We begin with a nanobody resting on its target, a DUF1934 domain-containing protein from Fusobacteriota. Everything said here about structure or binding comes out of a model; none of it has been measured.

Target sequence: MKLRVKTTDSFGENYDKTFEATKEESNVGIKYTYSDEHAKVRIFILKDKIQIIRDGDIRSNKLLKENQKTSFAYKASYMSRNFEIFTKSLTIVDKKISAVYSIFEEDEILNELTLDIIEL
Starting nanobody sequence: QVQLVETGGGSVQAGDSLTLSCAASERISRFLYLGWYRQVPGKEREPVAALDVRDGSTNYADSVEGRFTISRDNAKNTMYLRMSSLKPEDTAVYYCAAPDPYSARGDILYWGQGTQVTVSS

In silico complex, binder last:
């Protein structure tokens, strides 16, 4: 199936790509799997949260849960960091997921992002 | 798209010095980490040196500590690796790298194209 992934950020950068993805449904949620130029990506859509796992030169794990501070683990071959995420809004309806979230380190806002994940 | 370009490689004799440069297409102050890696054919890339952009702290592989120095010039968007007391074992392709963990483009580790350093006995 086709999955469109759109992001914007507070620096004015945009990303809008469509992937051939595998969708898996279960009683606990939805899992999308695709590959982009840099990584294998797994997106877990659960009732009240989203987990995004990237596996490539970078291994990362983002957890988004509305109105909560959550973790963002980031690991390269020879360095690792833990960031924090605060999700201002998270909407999971029909074939569209929308989120607005900020990434922090030591109480400093590093970026604010929008994310849309759309089944086509 | 971030671009990184290495320069300064070449052929030298054991005991010589070289300085490598890595020019970035964007302000290097926005990256989390700036790093130098090297690769010998048939082996995996290995870390050489790293600089934390936020606090300026440095980290070196044991094999190069005391001989190599990583530095930066924010005004020129350039990172440097000063290599002294070079050994034949330092022969490799040297890459600069910059992680960008919080951009709209995703969690990406950017790499340069590499520059060859050859150290003869």
């Amino acid at each position: 199936m086709k999955l469109r992934v759109k992001t914007t950020d507070s620096f004015g950068e945009n990303y809008d790509k469509t992937f051939e993805a595998t969708k898996e449904e279960s009683n606990v949620g939805i899992k999308y799997t695709y590959s982009d130029e840099h990584a294998k990506v797994r997106i877990f859509i659960l009732k009240d949260k989203i987990q995004i796992i990237r596996d490539g030169d970078i291994r990362s794990n983002k957890l988004l849960k509305e109105n909560q501070k959550t973790s963002f683990a980031y690991k390269a071959s020879y360095m690792s960091r833990n960031f924090e995420i605060f999700t201002k809004s998270l909407t999971i309806v029909d074939k569209k997921i929308s989120a607005v979230y900020s990434i922090f380190e030591e109480d400093e806002i590093l970026n604010e992002l929008t994310l849309d994940i759309i089944e086509l | 798209q971030v671009q990184l370009v290495e320069t300064g490689g070449g052929s030298v004799q054991a005991g010589d010095s070289l300085t490598l440069s890595c020019a970035a297409s964007e302000r290097i102050s926005r990256f989390l980490y700036l790093g130098w890696y090297r690769q010998v054919p048939g082996k995996e890339r290995e870390p050489v040196a790293a600089l934390d952009v936020r606090d300026g702290s440095t980290n070196y592989a044991d094999s190069v500590e005391g001989r190599f120095t990583i530095s930066r010039d924010n005004a020129k968007n350039t990172m440097y690796l000063r290599m002294s007391s070079l050994k034949p074992e330092d022969t490799a392709v040297y890459y600069c790298a910059a992680p960008d963990p919080y951009s709209a483009r995703g969690d990406i580790l950017y790499w340069g194209q590499g520059t060859q350093v050859t150290v003869s006995s």

Both chains are numbered sequentially, so the nanobody numbers follow no antibody scheme. How does the starting design sit? Its CDR3 lies across the target's strands. There the binder's P99 and P101 meet target Y74, Y102 reaches I103 and L110, A104 nestles among T7, T8, D9 and E13, and D107 forms a salt bridge with K62. CDR1 places L32 and Y33 over target M79. CDR2 contributes charge, pairing binder D52 with target R81, and binder R54 with target E105 and E108. Now let us change it, always working from the best design so far.

What do S103R + D107G + I108Y, all in CDR3, do together?

Prediction: the step is neutral, so the starting design is kept. Binder S103 has only slight contact with the target, whereas R103 forms salt bridges with target D9 and E13 and lies against F11. Against that, G107 gives up the aspartate's salt bridge with K62 and hydrogen bond to S60, Y108 loses the isoleucine's contact with H38, and binder R30 and R105 lose their salt bridges with E13. Gains and losses may offset each other, though the group cannot show which substitution does what.

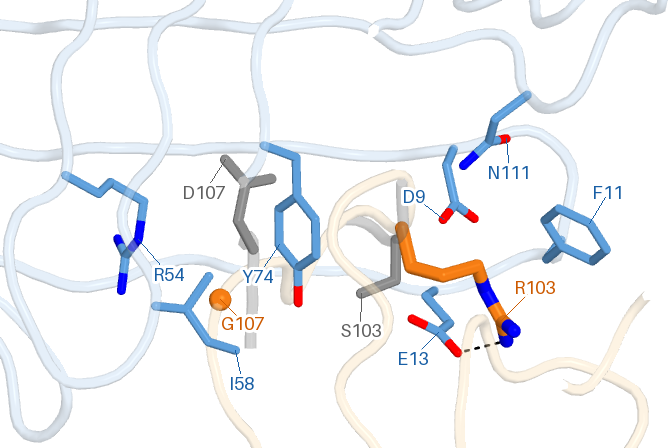
The old side chains in gray and the new ones in orange for S103R and D107G, beside target residues in blue, including D9, E13, R54 and I58. Only one of the repeated predictions is pictured each time, with dashes for its possible hydrogen bonds; some don't hold up in repeat predictions, and the text doesn't count them.

And if the small A104, in the middle of CDR3, becomes a large aromatic, A104Y?

Prediction: this substitution is deleterious, and the best design so far stands. The alanine's backbone hydrogen-bonds to target T7 and D9, and its small side chain fits among T7, T8, D9 and E13. The model does not place the tyrosine reliably, so its new contacts cannot be read. A likely inference is that a bulky ring has too little room here.

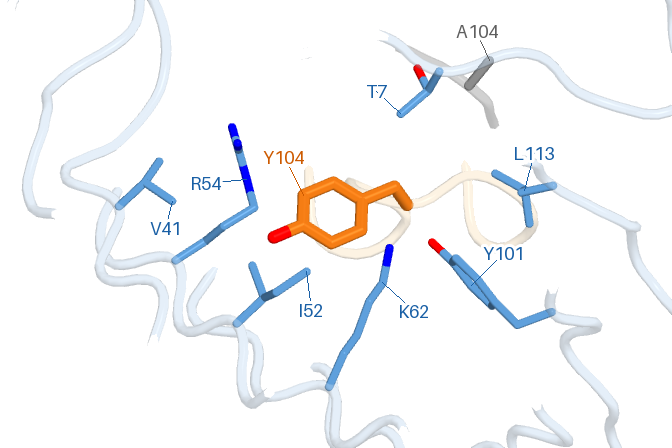
A104Y laid onto the earlier design's pose, near target T7, R54, K62 and L113.

Next comes Y33M + A104N + D107N, one substitution in CDR1 and two in CDR3. Where does that lead?

Prediction: it destabilizes the complex, and nothing is carried forward. Y33 had rested on target M79, A104 had sat in its T7-to-E13 pocket, and D107 had held K62 and S60. None of the three replacements has a dependable modelled position, so the contacts leave the cause open. One inference is that neutral N107 cannot replace the aspartate's charge beside K62, but the three effects are not separated.

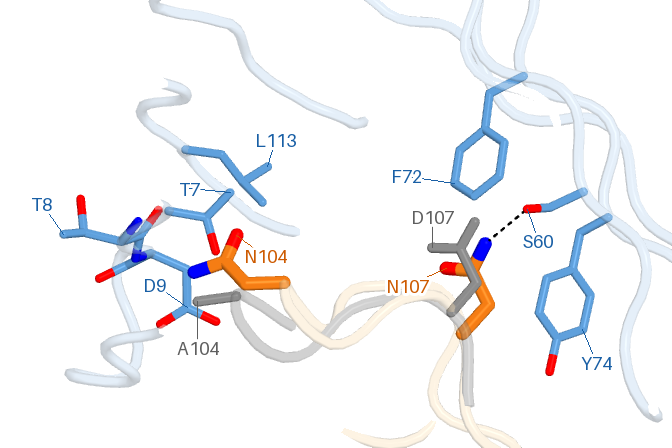
A104N and D107N, with target T7, T8, D9, S60, F72, Y74 and L113.

Consider P99D + S103R + R105K, again all in CDR3. What follows?

Prediction: the complex is strongly stabilized, and this becomes the best design so far. D99 keeps the proline's contact with target Y74, adds I58 and hydrogen-bonds to Y74. R103 forms a salt bridge with E13 and lies along F11. K105 gives up the old arginine's salt bridge with E13 and rests on Y15 instead. There are costs: A104 loses its backbone bond to T7, and D107 its salt bridge with K62. The added polar and charged pairings plausibly help, but the credit belongs to the group.

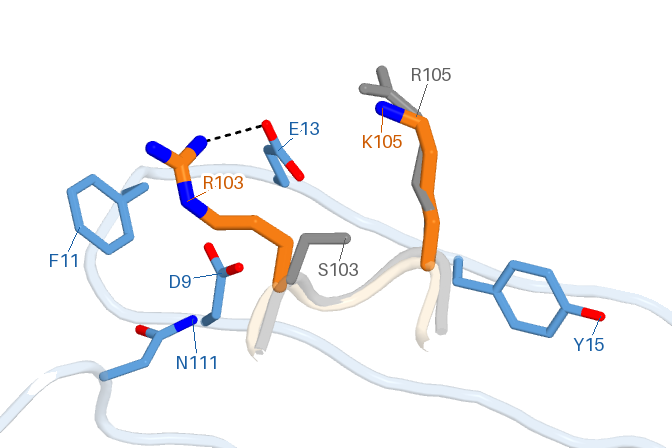
S103R and R105K, with target D9, F11, E13, Y15 and N111.

Can a smaller polar side chain stand in for the CDR1 tyrosine, as in Y33N?

Prediction: no, the change is deleterious, and Y33 stays. The tyrosine touches target A76 and M79, and its side chain hydrogen-bonds to the backbone of S77. N33 keeps only M79. Contacts made by binder L32, D55 and A104 also thin out, while W111 gains a hydrogen bond to D57. The inference is that asparagine is too small to cover the same surface.

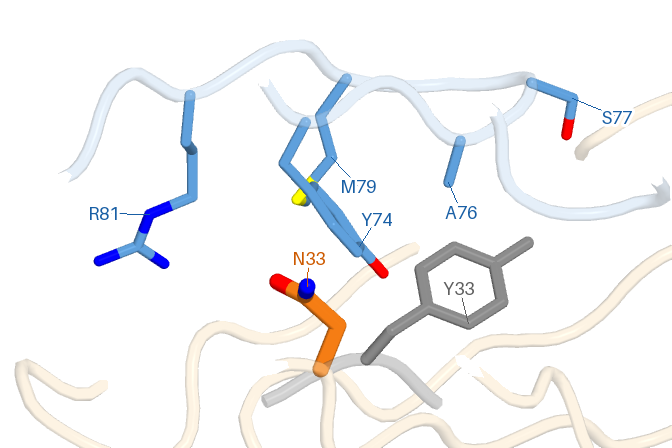
Y33N, with target Y74, A76, S77, M79 and R81.

What about L32F + D99P + K105R, spanning CDR1 and CDR3?

Prediction: the step is strongly destabilizing, and the best design so far is unchanged. F32 keeps target R81 and F83 but loses Y74 and M79. P99 still touches Y74, without the aspartate's hydrogen bond or its contact with I58. R105 stays on Y15 and gains a salt bridge with E13, and D107 regains K62. Those gains evidently do not compensate in the model. Losing the polar link at Y74 may contribute, but the group hides each share.

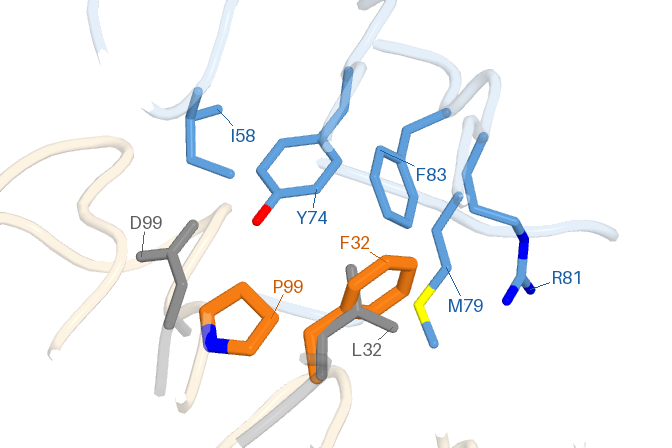
L32F and D99P, with target I58, Y74, M79, R81 and F83.

Suppose position 99 alone changes, to a neutral residue of similar size: D99T?

Prediction: this is deleterious, so D99 is retained. T99 still rests on target I58 and Y74, but the hydrogen bond to Y74 is gone. Elsewhere, binder D55 loses its salt bridge with R81, and the backbone of D107 lets go of target R54. Since the local packing survives, the inference is that the aspartate's polar contact with Y74 matters.

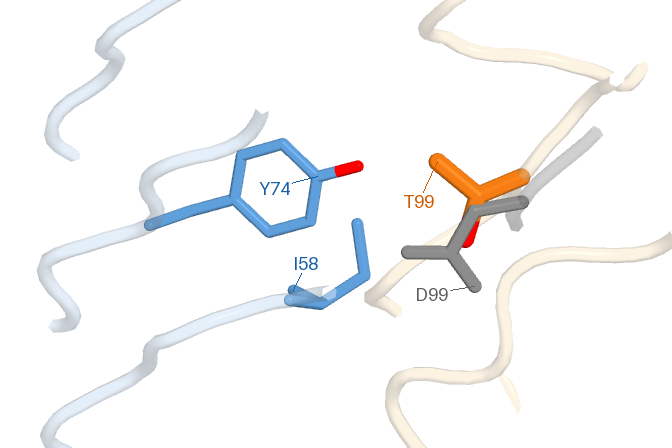
D99T, with target I58 and Y74.

Now L32D + P101Q + R103L, one substitution in CDR1 and two in CDR3. Does the complex tolerate them?

Prediction: it is destabilized, and the three are set aside. D32 has only a faint contact with target M79, where leucine had also met Y74, R81 and F83. Q101 finds no lasting partner, losing Y74 and F83. L103 exchanges the salt bridge with E13 for F72, Y74, F83 and I103. An acidic D32 plausibly suits M79 and F83 poorly, but the result cannot be assigned to it alone.

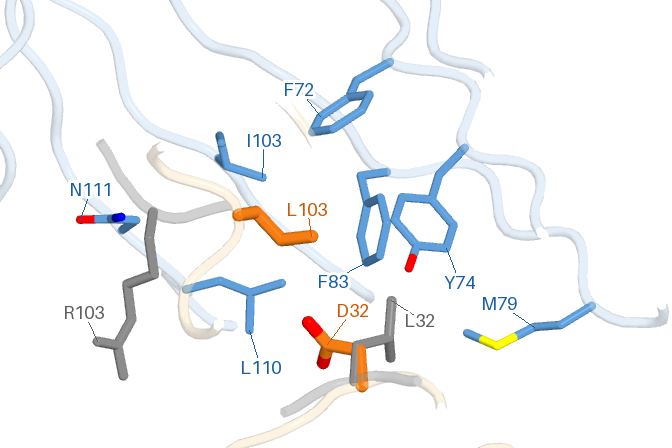
L32D and R103L, with target F72, Y74, M79, F83, I103, L110 and N111.

How does CDR3 respond to R103Y + A104K + I108S?

Prediction: the combination is deleterious, and the best design so far remains. Y103 still rests on target E13 but lacks the arginine's salt bridge, and F11 is lost. K104 makes only slight contacts where alanine had been well surrounded. S108 keeps H38 and adds a hydrogen bond to target R54, and D107 regains K62. By inference, a neutral tyrosine is a poorer partner for acidic E13, though its share of the loss is unknown.

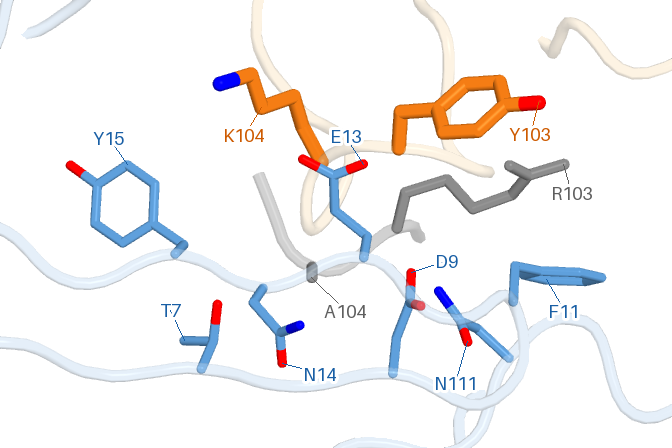
R103Y and A104K, with target T7, D9, F11, E13, N14, Y15 and N111.

Does the long, charged lysine at 105 matter? Try K105S.

Prediction: the swap is neutral, and K105 is kept. Both lysine and serine rest on target Y15, and with serine D107 also regains K62, S60 and F72. The inference is that the lysine's charge and length add little here.

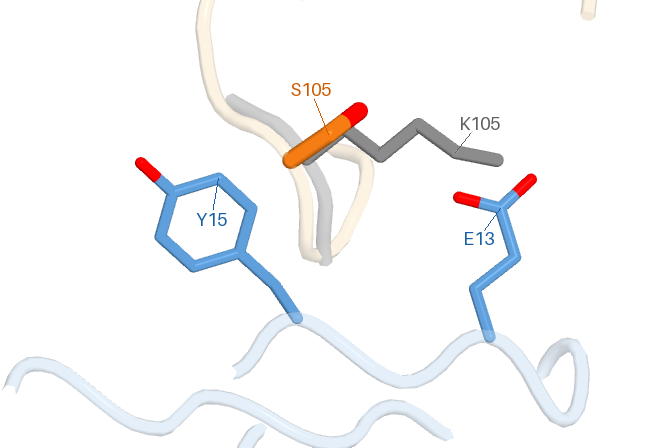
K105S, with target E13 and Y15.

What if the CDR3 tyrosine at 102 loses only its hydroxyl, as in Y102F?

Prediction: the substitution is beneficial, and the design carrying it becomes the best design so far. The ring stays against target I103 and L110 and now also meets F83, while the backbone hydrogen bond to N111 is unchanged. Some contacts with target R81, from binder L32, R54 and D55, disappear. A less polar ring plausibly suits this greasy patch better.

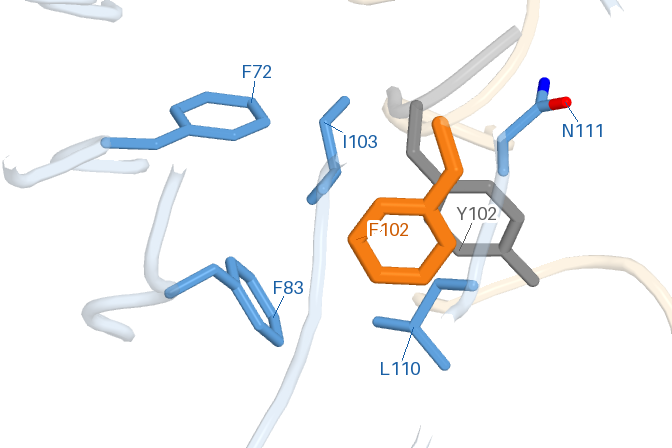
Y102F, with target F72, F83, I103, L110 and N111.

Back to position 99: what if the acid stays but grows slightly longer, D99E?

Prediction: this is strongly deleterious, and D99 is kept. E99 retains the hydrogen bond to target Y74 but loses I58. Around it, binder L32 leaves Y74 and M79, while Y33 trades A76 for R81. Charge is unchanged, so the inference is that the extra length fits badly; the listed contacts do not fully account for so large a drop.

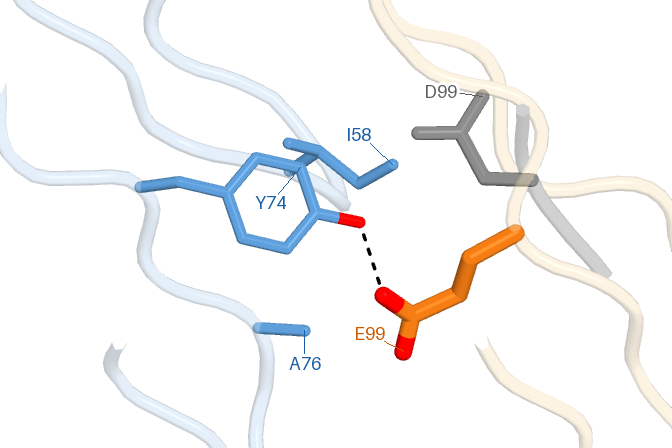
D99E, with target I58, Y74 and A76.

Take A50W + A104H + D107Y, one substitution in CDR2 and two in CDR3. What now?

Prediction: the complex is strongly destabilized, and none of these is adopted. W50 gains contact with target Y78. H104, however, keeps E13 while losing T7, T8, D9 and N14, and Y107 abandons K62, S60, R54 and I58 for H38. Y33 also loses its hydrogen bond to the backbone of S77. A neutral tyrosine cannot replace the aspartate's salt bridge with K62, which may be part of the cause.

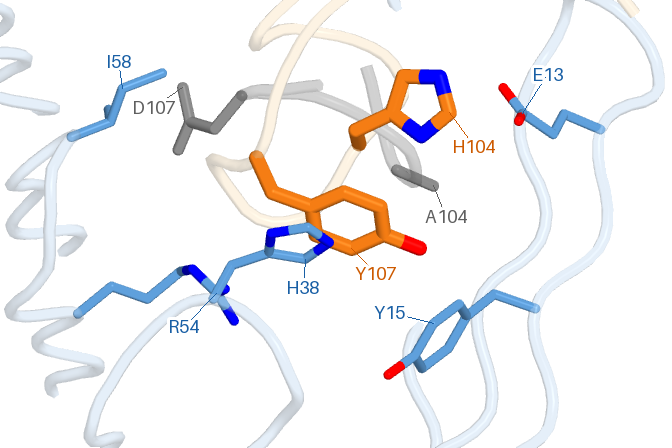
A104H and D107Y, with the old binder laid onto the new pose, near target E13, Y15, H38, R54 and I58.

And L32M + D99H + P101W, across CDR1 and CDR3?

Prediction: strongly deleterious, so the best design so far holds its place. M32 leaves target Y74, M79 and F83 for a slight touch on L110. H99 moves to M79, giving up I58 and the hydrogen bond to Y74. W101 keeps Y74, gains a hydrogen bond to it, and reaches M79 and F83. The larger tryptophan may crowd its neighbors, but the contacts do not settle which substitution costs most.

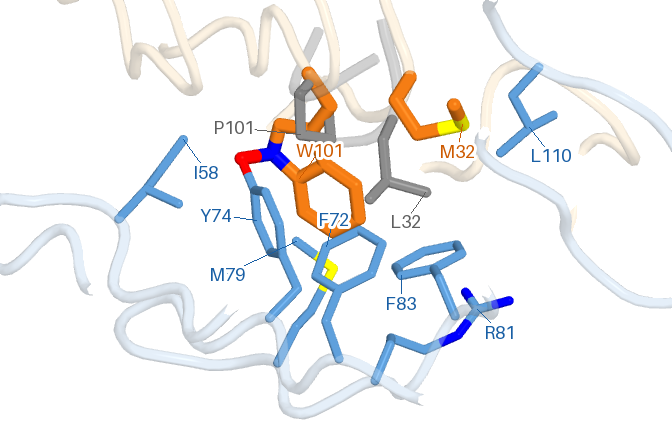
L32M and P101W, with target I58, F72, Y74, M79, R81, F83 and L110.

Last, A50P + D107F + I108Y, in CDR2 and CDR3. What is the outcome?

Prediction: the complex is strongly destabilized, and the three are dropped. P50 has little contact, much like the alanine before it. F107 only grazes target H38 and R54, losing K62 and S60, and Y108 exchanges H38 for a faint touch on I58. Phenylalanine offers no charge to K62, a plausible contributor within an unseparated group.

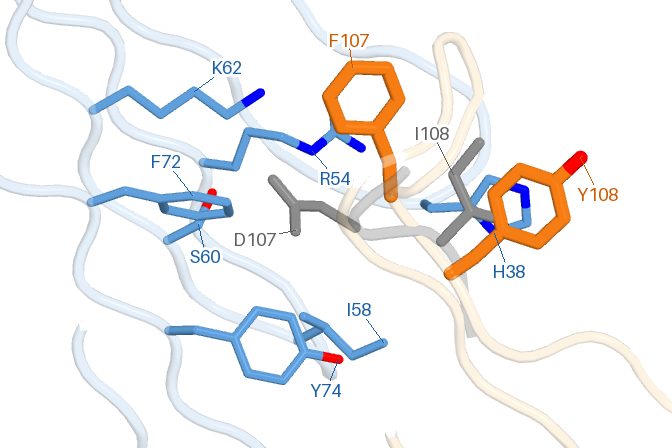
D107F and I108Y, with target H38, R54, I58, S60, K62, F72 and Y74.

So which design finishes as the overall best? It is the one carrying P99D + Y102F + S103R + R105K, predicted to be far more stable in complex than the start.

Final nanobody sequence: QVQLVETGGGSVQAGDSLTLSCAASERISRFLYLGWYRQVPGKEREPVAALDVRDGSTNYADSVEGRFTISRDNAKNTMYLRMSSLKPEDTAVYYCAADDPFRAKGDILYWGQGTQVTVSS

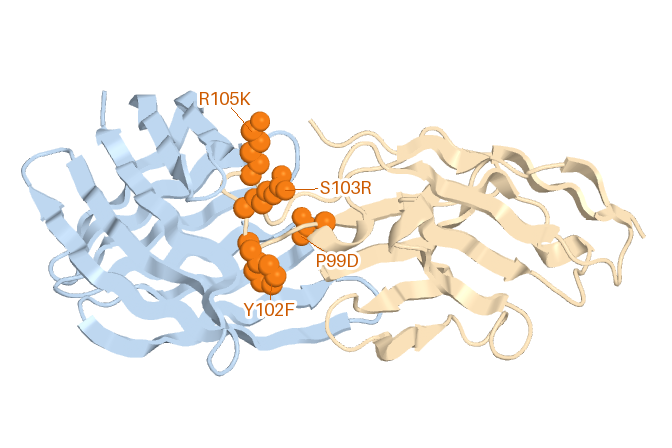
The whole final complex, target in pale blue and binder in pale orange, with the side chains that differ from the start as orange spheres.

What, then, does this target want from a binder? The predictions favor a CDR3 that mixes short polar, small and aromatic side chains, each in its place. At 99 they favor aspartate, which hydrogen-bonds to target Y74 and still fits beside I58; threonine and the longer glutamate each fare worse alone. At 102 they favor phenylalanine against F83, I103 and L110. At 104 they favor alanine: tyrosine fails alone, while asparagine, lysine and histidine appear only in losing groups.

Other preferences are less certain. Arginine at 103 suits acidic E13, but it was never tested alone. Aspartate at 107 suits K62; asparagine, tyrosine and phenylalanine there all sit in losing groups, yet glycine sits in a neutral one. Position 105 looks forgiving, since serine matches lysine. At 50 and 108, the effects remain unresolved.

In CDR1, tyrosine at 33 is favored over asparagine, and leucine at 32 suits the surface around Y74, M79 and F83, though its replacements were only tried in groups. Proline at 101 carries the same doubt. In CDR2, D52 and R54 form salt bridges with target R81 and with E105 and E108; neither was varied, so keeping them is simply prudent. Above all, the predictions advise against bulk at 104, extra length at 99, and judging a substitution by its new contacts alone.